# Shaping a minibinder against a bacterial DUF6036 protein

The starting design is a 67-residue minibinder that lays its first helix across a largely helical patch of a bacterial DUF6036 domain-containing protein. Every structure and outcome here comes from a prediction model, and no binding has been measured.

Target sequence: MTRTQFEHAIRAAGAVLGVDAVIVIGSQALHASTLERLPAEAIRSVEVDVAVPDDDDGQMADLVDGSIGEGSMFHGTFGYYAQGVVEQTAVLPRGWRARLVRFETPATNGVVAWCLDPHDLWISKAIAGRPKDIEFCGALIRSDLVAPPELRRRLGEVPDIPEQVRSAVRARIPVVQ

Starting binder: NSKAEEFFIFLRIMINTLTPEERAKYYPEILKKASNMNFSDEEKEILDKLLDEFRKKPEKKEKKKKQ

The two are predicted to dock like this:
């Protein structure tokens, strides 16, 4: 999605939830870390994945989905949507909260989006491992938005994943760079 | 009915997240969506209030030097 579309989805999530901050995971988190055009793999996405701190039972995530989610009138009218997620289901390197990148503009209407760092985002997508996630991970490397040495460090910091998954992700990190 | 409630929630989101200029851009689509729906008399009253708010022009800041 474009930056303008992202900003709209963020202020809409804030209005629906009555909050002044959300956590952004998934590809749209890149809006906080680049001033340039996003990779085509991120531009084509019409979904922004949002979480709210302390939403342990997922009630706020469900409200996002019901109000501005996939198949909502919001989605049908604007062509993009927000998906509510519970942050505890995200598989991320230790310390990811401290690395969140602030995104706030006049167009977010007082709502801050705390976006995943590009390396943590890469790791989460690589672990998910769907064909589209692998394409996205490749695009981040080709665009120099992430560095292979840092990806190896972050992968080592992911708790509680099967070593087969860790080894598969490691094999996808370029040896040189 | 549940479709009418969903439509009213959606209109409130648009009012709260769009400028009056942006709302004017979407207004024909909103009218078209409403014309394809069935509303009770009570629901028509709610709709009329929401459409009035949707069309509301911004307060102009012409009072730059109000004393």
């Amino acid at each position: 999605m474009t930056r303008t579309q992202f900003e709209h989805a963020i202020r809409a999530a804030g209005a629906v939830l009555g909050v002044d901050a959300v956590i952004v995971i998934g590809s749209q988190a890149l809006h906080a870390s680049t001033l340039e055009r996003l990779p085509a793999e991120a531009i084509r996405s019409v979904e922004v994945d949002v979480a709210v701190p302390d939403d342990d039972d997922g009630q706020m995530a469900d409200l996002v989905d019901g109000s501005i989610g996939e198949g909502s009138m919001f989605h049908g009218t604007f062509g993009y949507y927000a998906q509510g997620v519970v942050e505890q289901t995200a598989v991320l390197p230790r310390g990811w909260r401290a690395r969140l990148v602030r995104f706030e503009t006049p167009a977010t209407n007082g709502v801050v989006a705390w976006c995943l760092d590009p390396h943590d985002l890469w790791i989460s997508k690589a672990i998910a491992g769907r064909p589209k996630d692998i394409e996205f991970c490749g695009a981040l490397i080709r665009s120099d938005l992430v560095a292979p040495p840092e990806l190896r460090r972050r992968l080592g910091e992911v708790p509680d994943i099967p070593e087969q998954v860790r080894s598969a992700v490691r094999a996808r990190i370029p040896v040189v760079q | 009915n549940s479709k009418a409630e969903e439509f009213f929630i959606f209109l409130r989101i648009m009012i709260n997240t769009l400028t009056p200029e942006e709302r004017a851009k979407y207004y024909p689509e909103i009218l078209k969506k409403a014309s394809n729906m069935n509303f009770s008399d009570e629901e028509k009253e709610i709709l009329d209030k929401l459409l009035d708010e949707f069309r509301k022009k911004p307060e102009k800041k012409e009072k730059k030097k109000k004393q």

Along the binder's helix 1, E6 and F7 lean on the target's M73, while F10 reaches M73, F74 and T77. Binder I13 sits among target V16, S67, I68 and F74, and binder M14 meets target F78. At the end of the helix, binder T17 hydrogen bonds to target H8 and, through a backbone hydrogen bond, to R11. Binder L18, in the following loop, touches target H8 and F78, and Y26 on helix 2 covers target T77 and F78.

All edits are to the binder. Each variant is built from and compared with the reference, the best design up to that point.

## The face of helix 1

Problem: Is the binder predicted to be worse after F7M and F10H than the starting design is?

Solution: No, it is predicted to bind better. Binder M7 rests on target M73, as the phenylalanine did. H10 keeps the old contacts with target M73, F74 and T77 and adds a hydrogen bond to T77. Histidine offers a flat ring with polar nitrogens, a plausible fit where greasy side chains meet a threonine, although either edit could be responsible for the gain. Both are carried forward into the new reference.

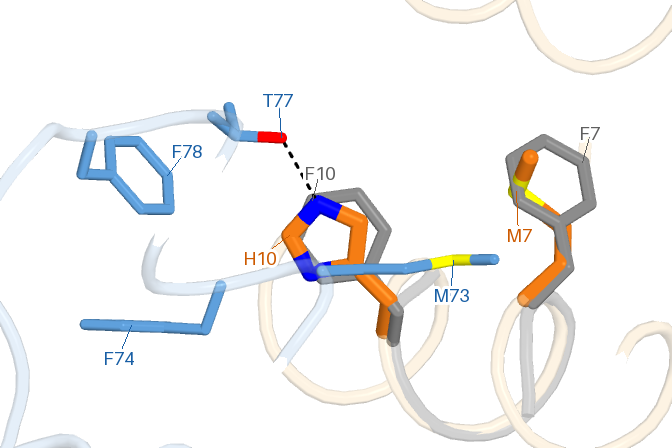
Binder edits F10H and F7M beside target M73, F74, T77 and F78, with old side chains in gray, new ones in orange and target residues in blue. Here and below, any dashes link polar atoms that lie close in one sampled model; some don't hold up in repeat predictions, and the text doesn't count them.

Problem: Say we engineer H10L and Y26K into the binder. Does the model expect a gain, a loss, or no real change in binding?

Solution: No real change is expected. L10 still touches target M73 and F74 but loses T77, hydrogen bond included, and binder I13 slips off target I68. Meanwhile K26 keeps the tyrosine's contacts with target T77 and F78 and adds a hydrogen bond to the T77 backbone. The changes may offset each other, or neither may matter much. The reference stays.

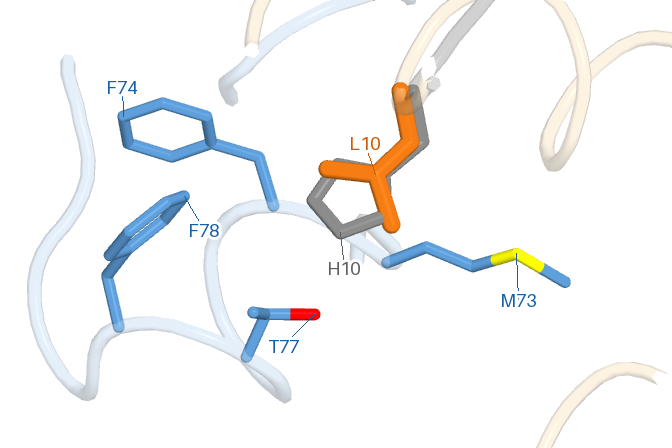
H10L with target M73, F74, T77 and F78.

Problem: What is the predicted consequence of K3R and M14T for target engagement?

Solution: Probably weaker engagement. Binder position 3 only grazes target M73, whether lysine or arginine. T14 still touches target F78, so the contacts alone do not explain the loss. A short, branched threonine may cover that ring less well than methionine, and it is less comfortable in a helix, but K3R cannot be ruled out. Neither edit is kept.

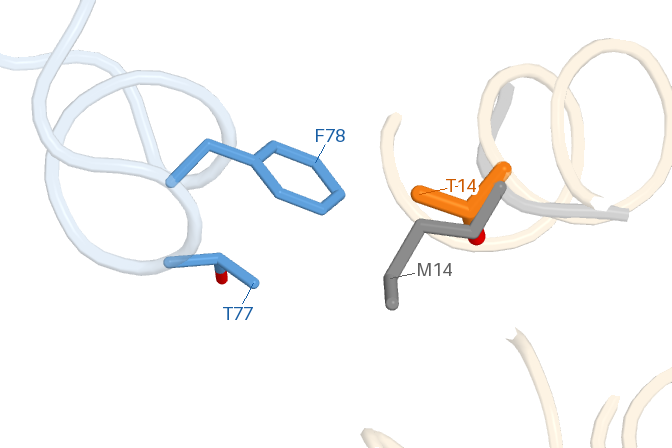
M14T with target T77 and F78.

## Along helix 1, from target M73 to H8

Problem: With E6R and L18Q, is this predicted to be a worse binder than the reference?

Solution: Yes, it is predicted to bind far worse. In the reference, binder E6 lies against target M73 and hydrogen bonds to its backbone, whereas R6 reverses the charge and hardly reaches that residue. Q18 still meets target H8 and F78, but it puts a polar amide where leucine offered the phenyl ring a nonpolar partner. Either change could be costly, and both are dropped.

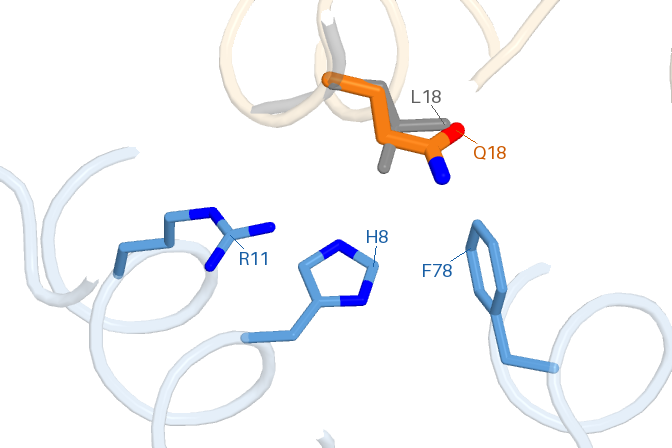
L18Q with target H8, R11 and F78.

Problem: Suppose the binder carries I13T and I30L. Is the prediction a gain, a loss, or no real change?

Solution: No real change in predicted binding. The smaller T13 holds on to target F74 but gives up V16, S67 and I68. Position 30, on helix 2, has no lasting contact with the target before or after. It is surprising that shedding this packing costs so little, and the contacts offer no reason. The reference keeps both isoleucines.

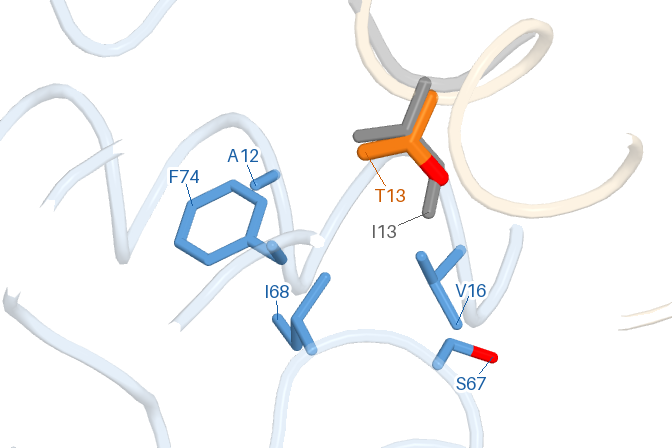
I13T with target A12, V16, S67, I68 and F74.

Problem: Predict how E6L, L18H, E29A and M37F together affect target engagement.

Solution: Probably much weaker engagement. The model can no longer place the binder with confidence, so there are no new contacts to read. In the reference, binder E6 and M37 both touch target M73, L18 lies against H8 and F78, and E29 brushes G76 and T77. Replacing L18 again coincides with a large drop, but three other edits share the suspicion. None is kept.

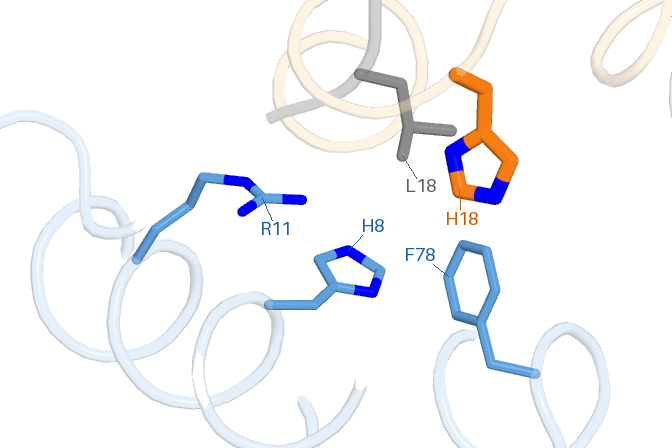
L18H with target H8, R11 and F78.

Problem: Do E6V and M37V leave the binder worse than the reference in the prediction?

Solution: No, it is predicted to bind about the same. V6 stays against target M73 but cannot make the glutamate's hydrogen bond. The shorter V37 falls away from M73, and binder L18 loses touch with target H8. These interactions appear dispensable here, which suggests that the lost hydrogen bond alone does not explain the E6R and L18Q result. The reference is unchanged.

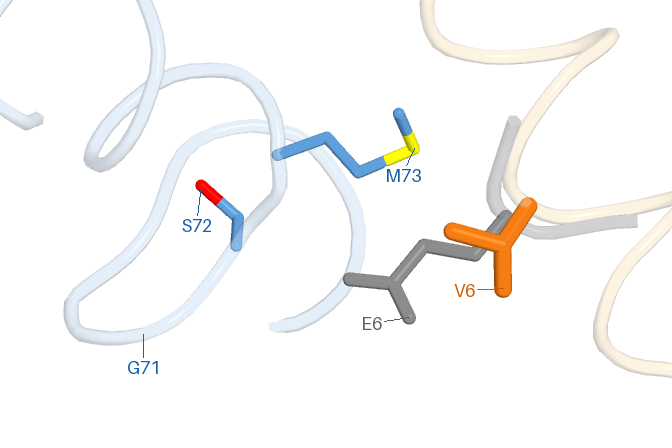
E6V with target G71, S72 and M73.

## Helix 2 and its neighbors on helix 1

Problem: Say we introduce E6Q and K33L. Should we expect a gain, a loss, or no real change in binding?

Solution: A predicted gain. Q6 keeps the contact with target M73 without the backbone hydrogen bond, and position 33 makes no stable target contact as either lysine or leucine. No new contact accounts for the improvement. Both edits remove a charge, which may suit the surroundings of an oily methionine, and leucine may steady helix 2. The pair enters the reference.

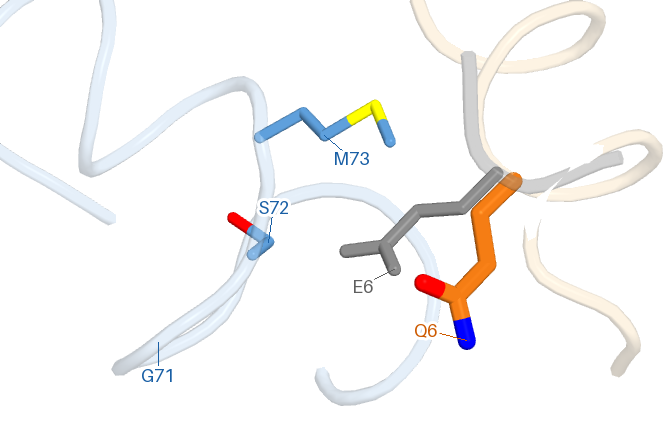
E6Q with target G71, S72 and M73.

Problem: What should K3L, E29Q, L31A and N38T do to predicted target engagement?

Solution: Probably strengthen it. The edited residues themselves do little at the interface: L3 skims target M73 and Q29 skims G76 and T77, as their predecessors did, while positions 31 and 38 still have no consistent target partner. The difference appears at binder L33, which now settles against target M73. The edits may let helix 2 sit a little differently, though no single one can take the credit. All four are carried forward.

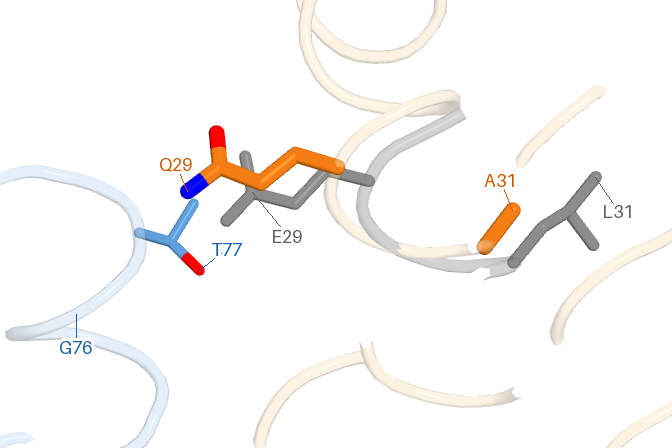
E29Q and L31A with target G76 and T77.

Problem: Is the binder expected to be worse than this reference after L3F and I13R?

Solution: Yes, far worse, with no reliable predicted placement. L3 sits at the fringe of target M73, whereas I13 occupies the mostly nonpolar hollow formed by target V16, S67, I68 and F74. Since the smaller threonine was tolerated there, a reasonable inference is that the hollow cannot take arginine's length and charge. L3F may contribute too. Both edits are discarded.

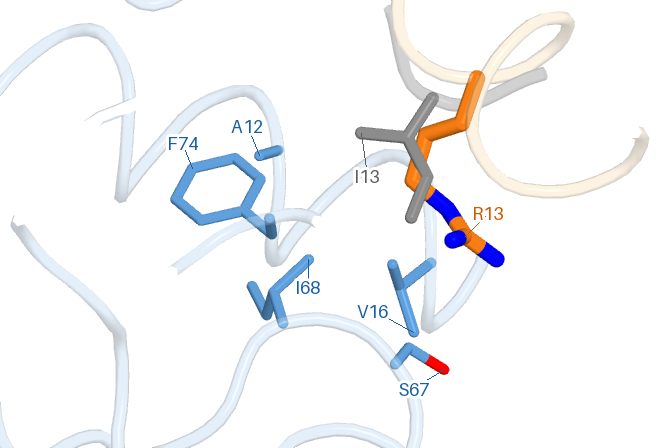
I13R with target A12, V16, S67, I68 and F74.

Problem: Say we put Y26K and P58V into the binder. Is a gain, a loss, or no real change predicted?

Solution: A large predicted loss. As before, K26 takes over the tyrosine's contacts with target T77 and F78 and hydrogen bonds to the T77 backbone. Position 58, in a loop, has no persistent target contact either way. The contacts do not explain the drop. Y26K was harmless alongside H10L in an earlier reference, so either its effect depends on context or losing the rigid proline matters indirectly. The reference stands.

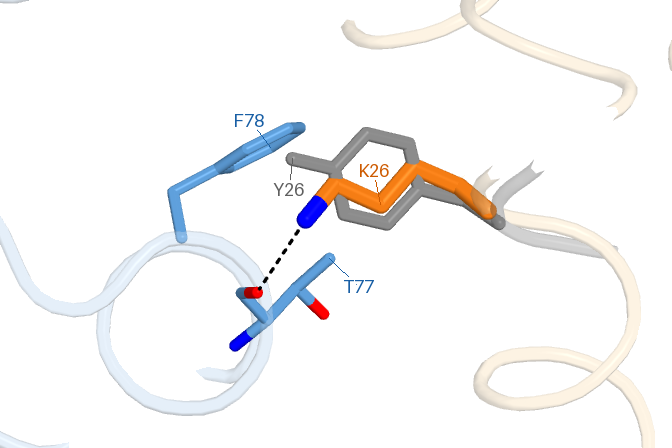
Y26K with target T77 and F78.

## Around target F78, H8 and R11

Problem: Predict the consequence of L18F and Y26H for target engagement.

Solution: Probably far weaker engagement, and the model finds no convincing arrangement for the complex. In the reference, binder L18 and Y26 both lean on target F78, with Y26 also covering T77. Phenylalanine is nonpolar like leucine but bigger and flatter, and histidine is smaller and more polar than tyrosine. Reshaping both partners of F78 may spoil the fit. Neither edit is retained.

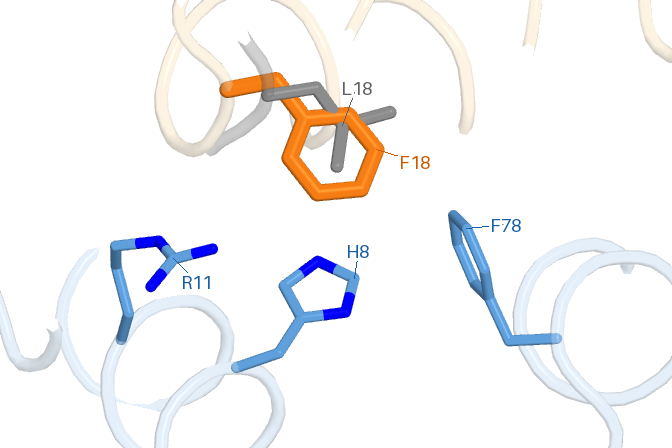
L18F with target H8, R11 and F78.

Problem: After Q6L, H10L, T17Y and L18I, does the model rate this a worse binder than the reference?

Solution: Yes, it is predicted to bind much worse, and its position on the target becomes uncertain. Leucine cannot supply binder H10's hydrogen bonds, which now reach target T77 and the M73 backbone, although H10L was tolerated once before. Binder T17 bonds to target H8 and R11 while nestling against R11 and A12, a spot that may be too tight for tyrosine. With Q6's contact to target M73 and L18's to F78 also at stake, the cause cannot be isolated. The reference stays.

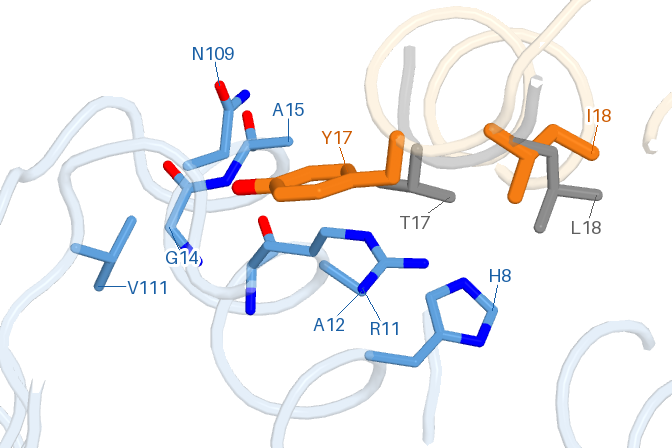
T17Y and L18I, overlaid on the reference's pose, with target H8, R11, A12, G14, A15, N109 and V111.

Problem: Suppose we make T17F and L33F. Gain, loss, or no real change in modelled binding?

Solution: A large modelled loss, with no trustworthy binding pose. Phenylalanine at 17 lacks threonine's hydroxyl for hydrogen bonding to target H8 and, like tyrosine, brings a large ring to the spot beside target R11 and A12. This suggests that the position needs to stay small, though enlarging L33 next to target M73 could also hurt. Both edits are set aside.

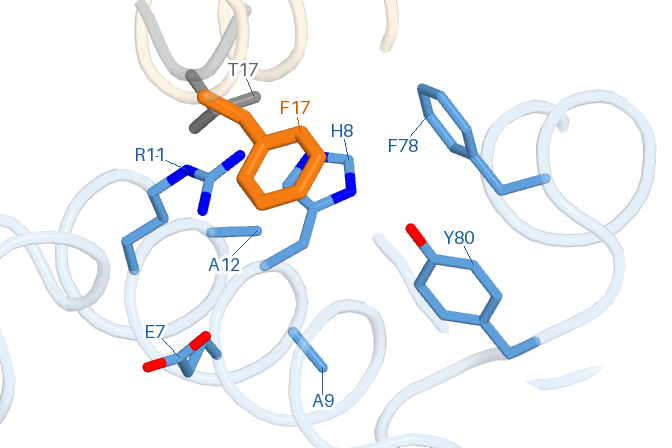
T17F, overlaid on the reference's pose, with target E7, H8, A9, R11, A12, F78 and Y80.

Problem: What do you predict Q6L and L18Y do to target engagement?

Solution: They probably weaken it greatly, and the model does not settle on a bound pose. The edits replace binder Q6, which touches target M73, and L18, which touches target F78. Valine was tolerated at 6, so a nonpolar residue there is not obviously harmful, and tyrosine's bulk at 18 is the likelier problem. Still, leucine at 6 appears only in variants that also change L18, so their effects cannot be separated. The reference is kept.

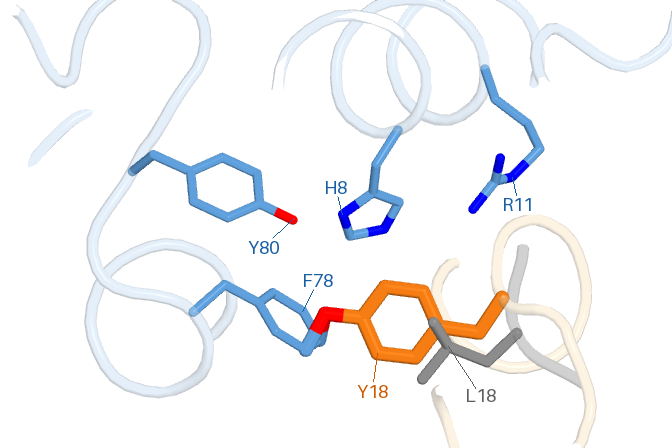
L18Y with target H8, R11, F78 and Y80.

## What this target wants

The best design is the last reference, carrying K3L, E6Q, F7M, F10H, E29Q, L31A, K33L and N38T. It is predicted to bind far better than the start, with a confidently modelled interface.

Final binder: NSLAEQMFIHLRIMINTLTPEERAKYYPQIAKLASNMTFSDEEKEILDKLLDEFRKKPEKKEKKKKQ

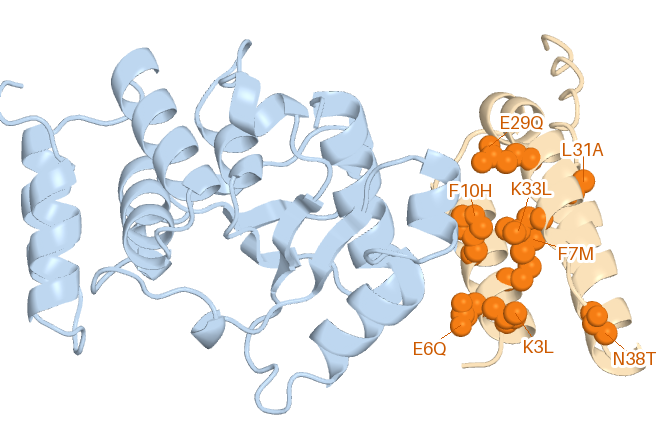
The whole final complex, with the target in pale blue, the binder in pale orange and the side chains that differ from the start as orange spheres.

The predictions favor uncharged side chains around target M73, supplied here by binder Q6, M7, L33 and M37. At binder position 10, they favor a side chain that covers target M73 and F74. Histidine does this and hydrogen bonds to T77 and the M73 backbone, though those bonds are not shown to be essential. Position 13 suits a modest, uncharged residue in the hollow by target F74, with binder I9 resting on S67 nearby.

At the other end, the predictions favor a small hydrogen-bonding T17 against target H8, R11 and A12, and M14, L18 and Y26 around target F78. Leucine 18 looks especially worth keeping, since every variant replacing it fares far worse in the model, whether the substitute is polar, aromatic or isoleucine.

The choices to avoid are aromatic rings at 17, replacements at 18, arginine at 6 or 13, and perhaps threonine at 14. Each was tried alongside other edits, so these cautions are inferences from the predicted pattern.